Reading an antibody interface with a Zf-HC2 domain-containing protein

The target was a Zf-HC2 domain-containing protein from a Betaproteobacteria bacterium, possibly just one domain of it: MKLKLTCKEAGRLISEGLDRKLSLPQRIALRLHLTICDACTRINAQFRFLRRAALRYPGPERDGGES

The starting binder was an antibody Fv: VH: EVQLVESGGGLVQPGGSLRLSCAASGYISDDYSIHWVRQAPGKGLEWIGGIDIEYGSTIFSPKFKGRFTISADTSKNTAYLQMNSLRAEDTAVYYCARLDFTKGFDYWGQGTLVTVSS VL: DIQMTQSPSSLSASVGDRVTITCRASSSESGIPVHWYQQKPGKAPKLLIYSTSNLQSGVPSRFSGSRSGTDFTLTISSLQPEDFATYYCQQISMDNLPFTFGQGTKVEIK

Modelled complex:
Amino acid sequence: MKLKLTCKEAGRLISEGLDRKLSLPQRIALRLHLTICDACTRINAQFRFLRRAALRYPGPERDGGES
Amino acid sequence: EVQLVESGGGLVQPGGSLRLSCAASGYISDDYSIHWVRQAPGKGLEWIGGIDIEYGSTIFSPKFKGRFTISADTSKNTAYLQMNSLRAEDTAVYYCARLDFTKGFDYWGQGTLVTVSS
Amino acid sequence: DIQMTQSPSSLSASVGDRVTITCRASSSESGIPVHWYQQKPGKAPKLLIYSTSNLQSGVPSRFSGSRSGTDFTLTISSLQPEDFATYYCQQISMDNLPFTFGQGTKVEIK
Repeated sequence: MKLKLTCKEAGRLISEGLDRKLSLPQRIALRLHLTICDACTRINAQFRFLRRAALRYPGPERDGGES
Repeated sequence: EVQLVESGGGLVQPGGSLRLSCAASGYISDDYSIHWVRQAPGKGLEWIGGIDIEYGSTIFSPKFKGRFTISADTSKNTAYLQMNSLRAEDTAVYYCARLDFTKGFDYWGQGTLVTVSS
Repeated sequence: DIQMTQSPSSLSASVGDRVTITCRASSSESGIPVHWYQQKPGKAPKLLIYSTSNLQSGVPSRFSGSRSGTDFTLTISSLQPEDFATYYCQQISMDNLPFTFGQGTKVEIK
């Protein structure tokens, strides 16, 4: 099993990891890449920050009012 | 607090099989996985493989793939190491340990001894 | 394949001594962080230093970790009786799969 990622592959995994849980090999491979690649580390931090901000601001239409 | 407890070690004959258990308490699965690491008498630490208990996804050292398998029972928060075709060189203390992707192996069980001898 | 060589394999020291243990990967890429573990006889390993230089909670400040290029160093500034143990480094391997431990360094009482 190959765990060395290109930056393109790491970027794809960062994006996928926002929506679903990555497999164990994928998470390990991404962590390995992030320890050696500052650009992808910054990208990962930016995506995770924006994801948290989006979760605190649900969409403008809210139908969840109970009556 | 996180606790890991191994069980299932013992004496087994060459060619035999044995299943080890690692019961986890206090474990939160989102950023963690459970791994098996062994240590032969007087020797260093050797990583075997790991599993995400909630999703069943595994990773293995190539040395052990095929003879050893890792599985989990999510309802019991327990990981298993199935060892087949055991040999004398598999004699070791077997630890389970939690991988924190930011800190390495931050919690370890007490270990369980497997002895492979006629 | 990446092999991590600890130096020395064993050492004898007195209480109060400064002890230095080095971990070097034989063909590893620089930049990958190292974790350090302490193991006493009959006990499980215990995480000591993570990500090269960070002390795990509850670890005394006499322990420190550092890096110079591909050499990773564990230092005990003033050895105490409870520090006589075997120490392992661990690094993620880029070539062979993620978790390779050094062979260990045994620290004994002189």

Binder residues are marked HC for the heavy chain or LC for the light chain, and are numbered sequentially along each chain shown. Unmarked residues belong to the target. All structures here were modeled, so every effect on binding is a prediction and not a measurement.

The site combined two loop segments, M1 to K4 and K21 to S23, with a helical surface running from L24 to I36. It offered hydrophobic side chains such as L24, I28, L32 and I36, alongside the positive charges of K21, R27 and R31. In the starting design, the HC covered K21 through R31, while the LC reached L3, K4 and the helical surface from I28 onward. Each candidate was made from the running best and compared with it, beginning with this starting design.

1. The first candidate combined HC S29N with HC D52F. HC S29, in CDR-H1, had no steady contact with the target, while HC D52, in CDR-H2, formed salt bridges with K21 and R27. This candidate was predicted to bind far worse and was dropped. Its position on the target could not be modeled with confidence, leaving no new contacts to read. Phenylalanine cannot pair with lysine or arginine as a carboxylate does, so lost charge pairing was the likeliest cause, although neither change was tested alone.

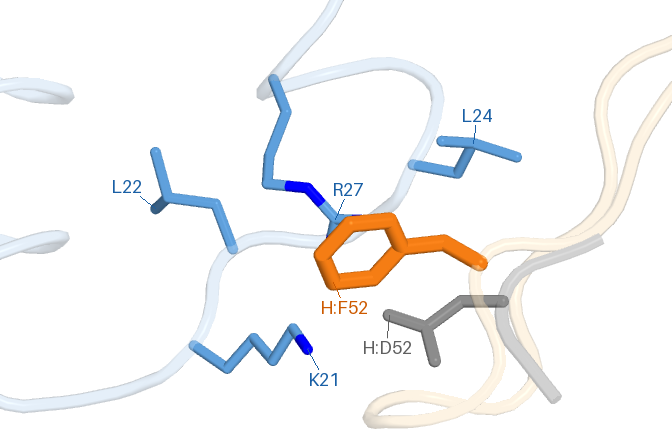
HC D52F is laid onto the earlier design's pose near K21, L22, L24 and R27, with the old side chain gray, the new one orange and the target's residues blue. Dashes in these pictures mark polar contacts in a single prediction; a bond that most other predictions lack is treated as absent in the text.

2. Next came HC D30A, HC Y32L and HC I59L. In CDR-H1, HC D30 made a backbone hydrogen bond to K21 and HC Y32 grazed R27. HC I59, in CDR-H2, packed against M1, L24, P25 and I28. Together the changes were predicted to weaken binding greatly, and none was kept. No reliable pose emerged. Leucine is as hydrophobic as isoleucine but branches farther from the backbone, which might have spoiled a close fit, though either CDR-H1 change could also have contributed.

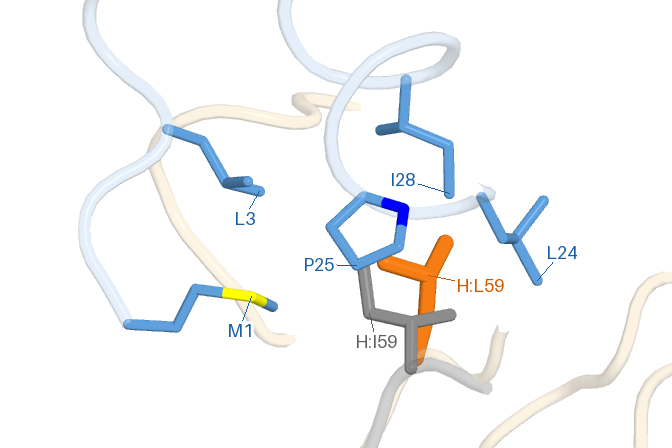
HC I59L is superimposed on the earlier design's pose, with M1, L3, L24, P25 and I28.

3. This candidate paired HC D30S with HC I59L, again altering the residue bonded to K21 and the one nestled against M1, L24, P25 and I28. It was predicted to destabilize the complex severely and was set aside. The pose was again uncertain. Since HC Y32 was intact, its replacement was not needed for such a loss. Suspicion fell on HC I59L, because a backbone hydrogen bond can often survive a side-chain swap, but HC D30 had been replaced both times as well.

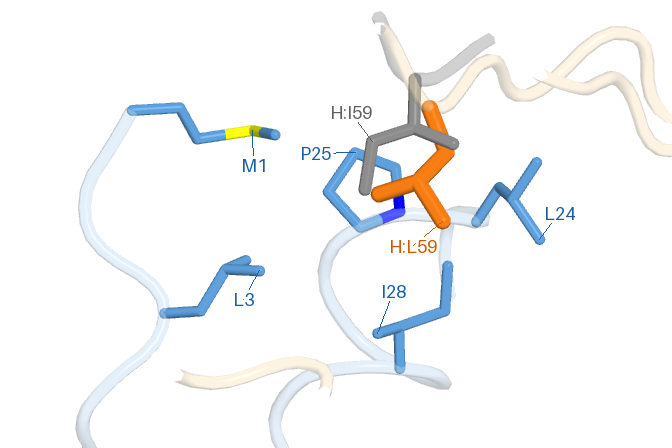
HC I59L is placed on the earlier design's pose among M1, L3, L24, P25 and I28.

4. HC S33R and LC F99P were tried together. The small HC S33, in CDR-H1, sat against L24, and the ring of LC F99, in CDR-L3, lay on I28. The pair was predicted to diminish binding sharply, so the starting design stayed. With no dependable model of the complex, the reasons could only be inferred. Arginine would bring bulk and positive charge close to L24 and R27, while proline would remove an aromatic surface and constrain the loop's backbone.

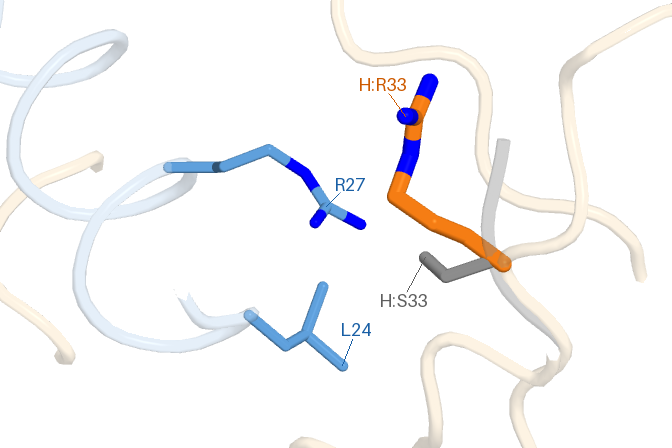
HC S33R is overlaid on the earlier design's pose beside L24 and R27.

5. The next changes were HC S57A and LC F99L. HC S57, in CDR-H2, touched S23 and hydrogen-bonded to the backbone of L24, while LC F99 covered I28. The result was predicted to bind much worse and was discarded. It too lacked a trustworthy pose. Alanine has no hydroxyl to offer the target's backbone, and leucine gives a smaller, less flat surface than phenylalanine. Either loss might explain the outcome.

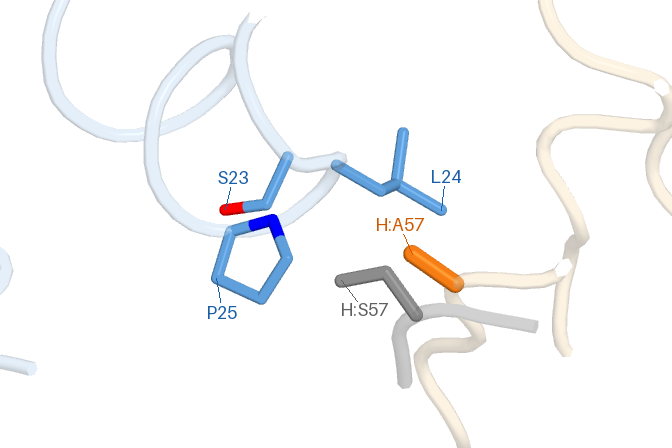
HC S57A is shown with S23, L24 and P25.

6. This candidate carried LC P33S and LC L97D. LC P33, in CDR-L1, rested on T35, whereas LC L97, in CDR-L3, had no steady target contact. The combination was predicted to boost binding and became the running best. LC S33 only brushed T35, and LC D97 made no steady contact either. Elsewhere, HC F101 gained packing on I28, and LC I32 on T35. The changed residues' own contacts did not explain the gain. Possibly the loops settled differently, or an added negative charge suited this positively charged site.

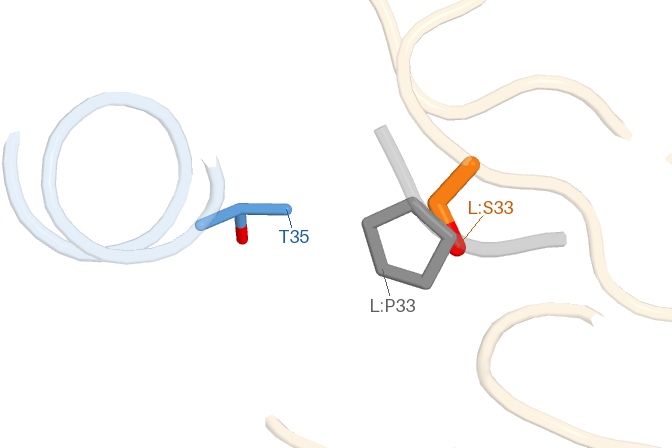
LC P33S is shown next to T35.

7. HC Y55L, HC F101M and LC D95G followed. HC Y55, in CDR-H2, lay along K21. HC F101, in CDR-H3, packed on L24, R27 and I28, and LC D95, in CDR-L3, barely reached L3. These changes were predicted to strengthen binding, and all were carried forward. HC L55 still packed on K21, HC M101 lay against R27, I28 and R31, and LC G95 remained marginal to L3. HC E54 also gained a salt bridge with K21. Leucine may have left more room for that pairing, and flexible methionine may have suited the long arginine side chains, but the credit could not be divided.

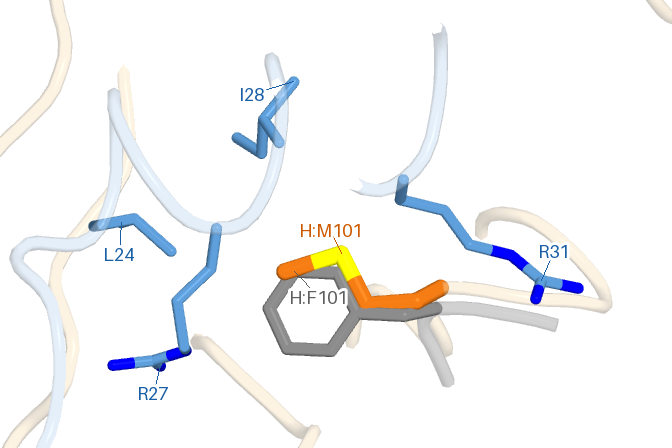
HC F101M is shown among L24, R27, I28 and R31.

8. HC D30F was combined with HC T58I. In the running best, HC D30 only skimmed K21 and R27, and HC T58, in CDR-H2, lightly touched L24 and P25. Binding was predicted to stay about the same, and the changes were not kept. HC F30 made a backbone hydrogen bond to K21, HC I58 grazed P25, and HC L55 lost its packing on K21. Extra hydrophobic bulk apparently found little to bury at these edges. The result also suggested that HC position 30 did not require aspartate.

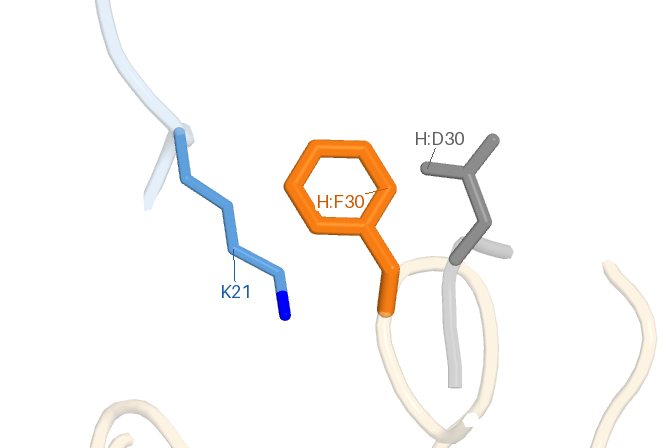
HC D30F is shown beside K21.

9. Both changes in this candidate, HC G50Q and HC E54A, lay in CDR-H2. HC G50 just reached L24, and HC E54 formed the salt bridge with K21. A large loss of binding was predicted, and the running best stood. No pose could be assigned with confidence. Alanine removed a charge partner for K21, while glutamine added a polar side chain near L24 where there may have been no room. Either could have been responsible.

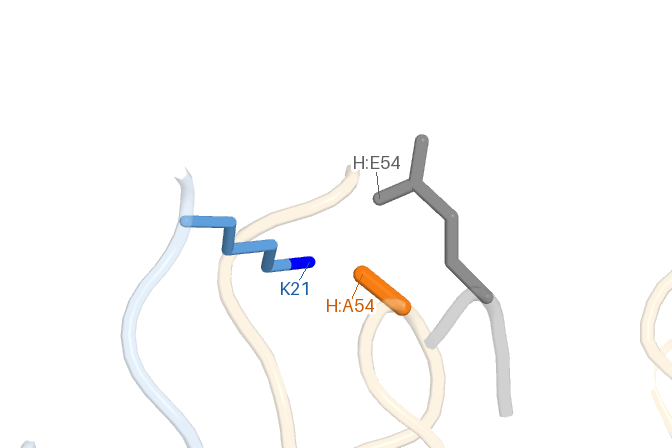
HC E54A is laid onto the earlier design's pose near K21.

10. HC Y32W and LC I32F each enlarged a side chain. HC Y32 had made only glancing contact with R27, and LC I32, in CDR-L1, packed on I36. The candidate was predicted to bind about equally well and was not adopted. HC W32 still barely met R27, and LC F32 still packed on I36. Both positions seemed to have space for larger rings, but the rings found no new partners.

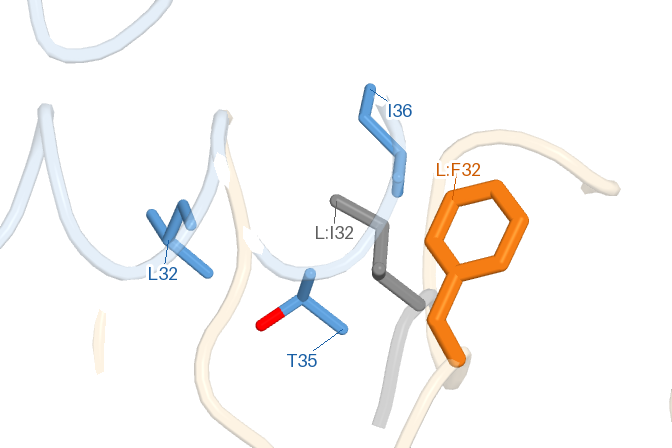
LC I32F is shown with L32, T35 and I36.

11. HC L55Y and HC M101F restored two starting residues and came with LC E29S. HC L55 had packed on K21, and HC M101 on R27, I28 and R31. LC E29, in CDR-L1, had formed a salt bridge with K4. This set was predicted to diminish binding and was dropped. HC Y55 kept the contact with K21, and HC F101 touched L24 as well as R27, I28 and R31, but LC S29 had no steady contact. Losing the charge pair with K4 was a plausible cause. So was the return of the aromatic residues, which would agree with candidate 7.

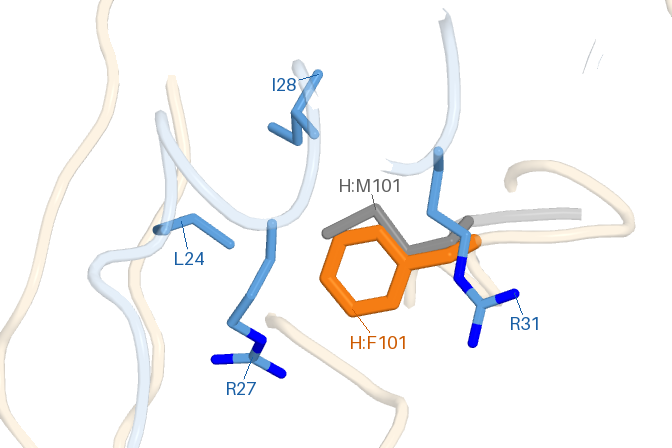
HC M101F is shown against L24, R27, I28 and R31.

12. The next candidate brought together HC I59F, HC L99F and LC P98L. HC I59 fitted against M1, L24, P25 and I28, while HC L99, in CDR-H3, only brushed I28. LC P98, in CDR-L3, packed on M1 and L3. The changes were predicted to destabilize the complex greatly and were discarded. The modeling gave no convincing pose. Bulkier side chains around I28 may have crowded the center of the interface. Like candidates 2 and 3, this one had lost HC I59, though never as the only change.

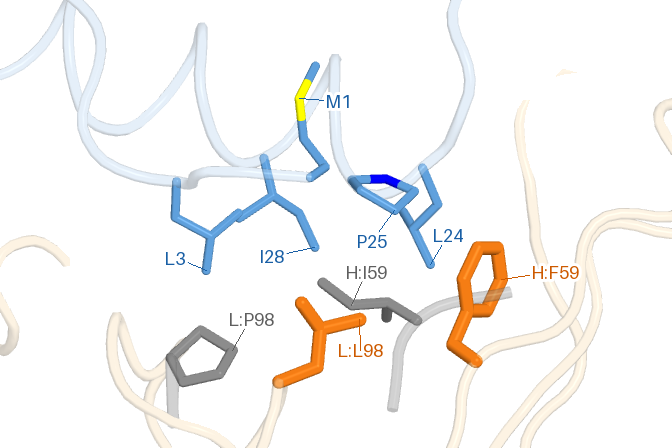
HC I59F and LC P98L are shown with M1, L3, L24, P25 and I28.

13. HC D30K was paired with LC P98T. HC D30 had been in light contact with K21 and R27, and LC P98 had rested on M1 and L3. Predicted binding was essentially unchanged, so the running best remained. HC K30 made a backbone hydrogen bond to K21, and LC T98 packed on L3 but not M1. That even a charge reversal was tolerated suggested that the side chain at HC position 30 mattered little. Proline also appeared dispensable at LC position 98.

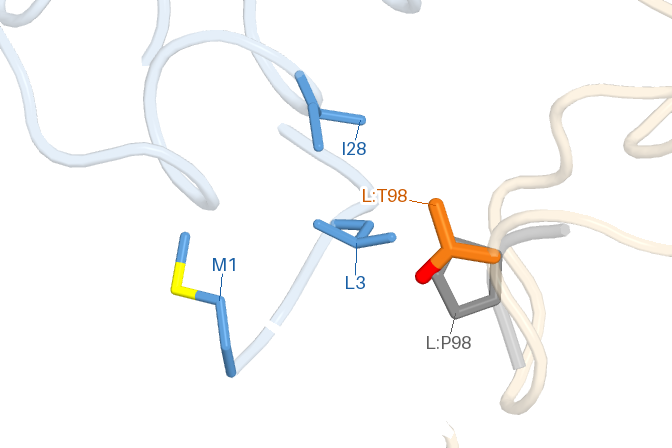
LC P98T is shown near M1, L3 and I28.

14. LC S33P, a return to the starting residue, came with LC P98M. By now LC S33 had no steady target contact, while LC P98 lay on M1 and L3. The pair was predicted to stabilize the complex, and this candidate became the running best. LC P33 packed on T35 again, although LC M98 scarcely touched L3. New packing appeared between LC I32 and L32, LC I92 and I28, and LC M94 and L3, while HC M101 lost its packing on R27. The LC loops seemed to have settled more closely onto the hydrophobic surface. In hindsight, the gain in candidate 6 may have owed more to LC L97D than to LC P33S.

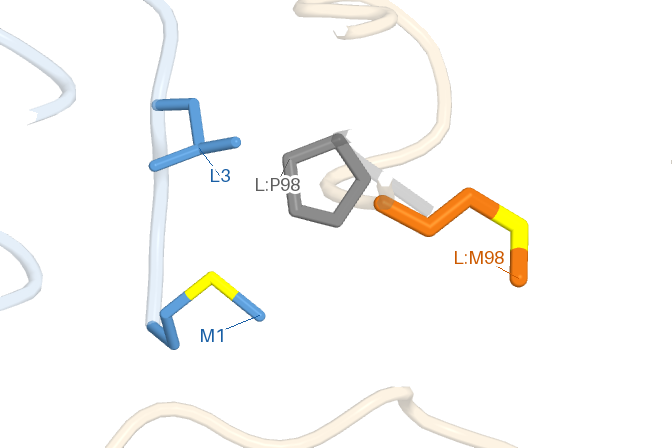
LC P98M is shown beside M1 and L3.

15. LC I32M and LC D97N were tried next. LC I32 packed on L32 and I36. LC D97 now lay against M1 and hydrogen-bonded to the backbone of L3. The candidate was predicted to bind worse and was not kept. LC M32 held the same partners, and LC N97 packed on L3 and hydrogen-bonded to the backbones of M1 and L3. HC L99 gained packing on I28, and HC M101 on R27. However, HC I59 lost its packing on M1, LC I92 on I28, and LC M94 on I36. That rearrangement, or the loss of negative charge near K2 and K4, may have outweighed the added hydrogen bonding.

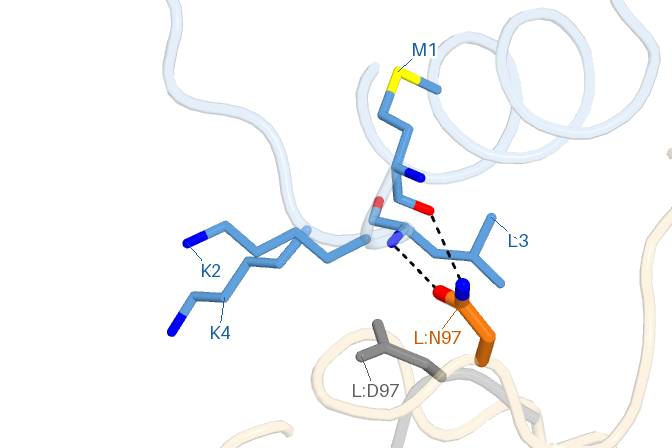
LC D97N is shown with M1, K2, L3 and K4.

16. LC D97V and LC M98Y changed neighbors in CDR-L3. LC D97 had touched M1 and bonded to the L3 backbone, while LC M98 barely reached L3. These changes were predicted to weaken binding and were set aside. LC V97 packed on K2 and L3 without the hydrogen bond, and LC Y98 remained peripheral. Packing was lost between HC I59 and M1, LC I32 and I36, and LC M94 and L3. Aspartate had now featured in the better design against leucine, asparagine and valine, hinting that its charge helped, although another change accompanied each comparison.

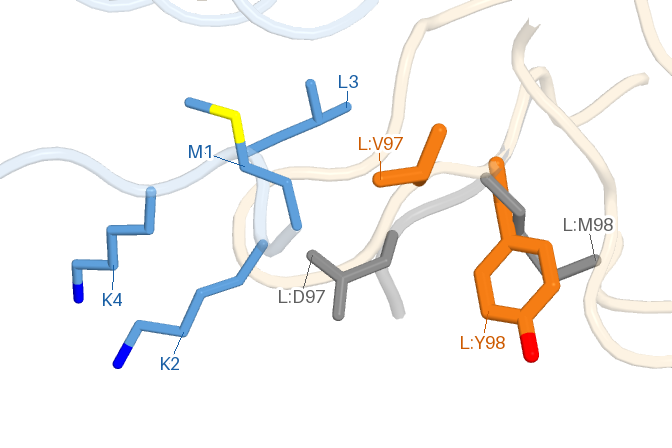
LC D97V and LC M98Y are shown alongside M1, K2, L3 and K4.

The best design overall was candidate 14: VH: EVQLVESGGGLVQPGGSLRLSCAASGYISDDYSIHWVRQAPGKGLEWIGGIDIELGSTIFSPKFKGRFTISADTSKNTAYLQMNSLRAEDTAVYYCARLDMTKGFDYWGQGTLVTVSS VL: DIQMTQSPSSLSASVGDRVTITCRASSSESGIPVHWYQQKPGKAPKLLIYSTSNLQSGVPSRFSGSRSGTDFTLTISSLQPEDFATYYCQQISMGNDMFTFGQGTKVEIK

It differed from the start by HC Y55L, HC F101M, LC D95G, LC L97D and LC P98M. It was predicted to bind far better than the starting design, and its interface was modeled with confidence.

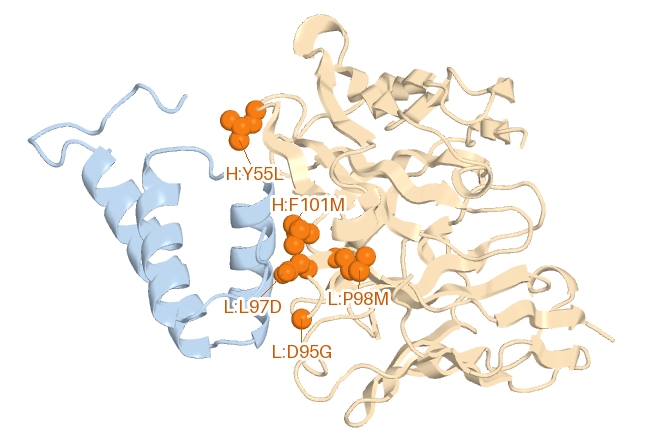
The whole final complex is shown with the target pale blue, the binder pale orange and the side chains that differ from the start as orange spheres.

For this target, the predictions favored hydrophobic packing bordered by acidic residues, with the caution that every candidate carried several changes. At the center, they favored isoleucine at HC 59 against M1, L24, P25 and I28, and phenylalanine at LC 99 on I28. Small serines suited HC 33, beside L24, and HC 57, which bonded to the L24 backbone. HC M101 covered I28 and R31, with HC T102 hydrogen-bonding to R31. LC I32, LC P33, LC I92 and LC M94 extended the nonpolar cover across L32, T35 and I36.

Around the border, the predictions favored carboxylates at HC 52 for K21 and R27, and at HC 54 for K21, with leucine beside them at HC 55. Aspartate at LC 97, and possibly glutamate at LC 29, suited the target's lysine-bearing N-terminus. They argued against removing those charges, crowding L24 and I28, or assuming that leucine could stand in for a central hydrophobic residue. HC 30, HC 32 and HC 58 tolerated larger side chains, but with no predicted gain in binding.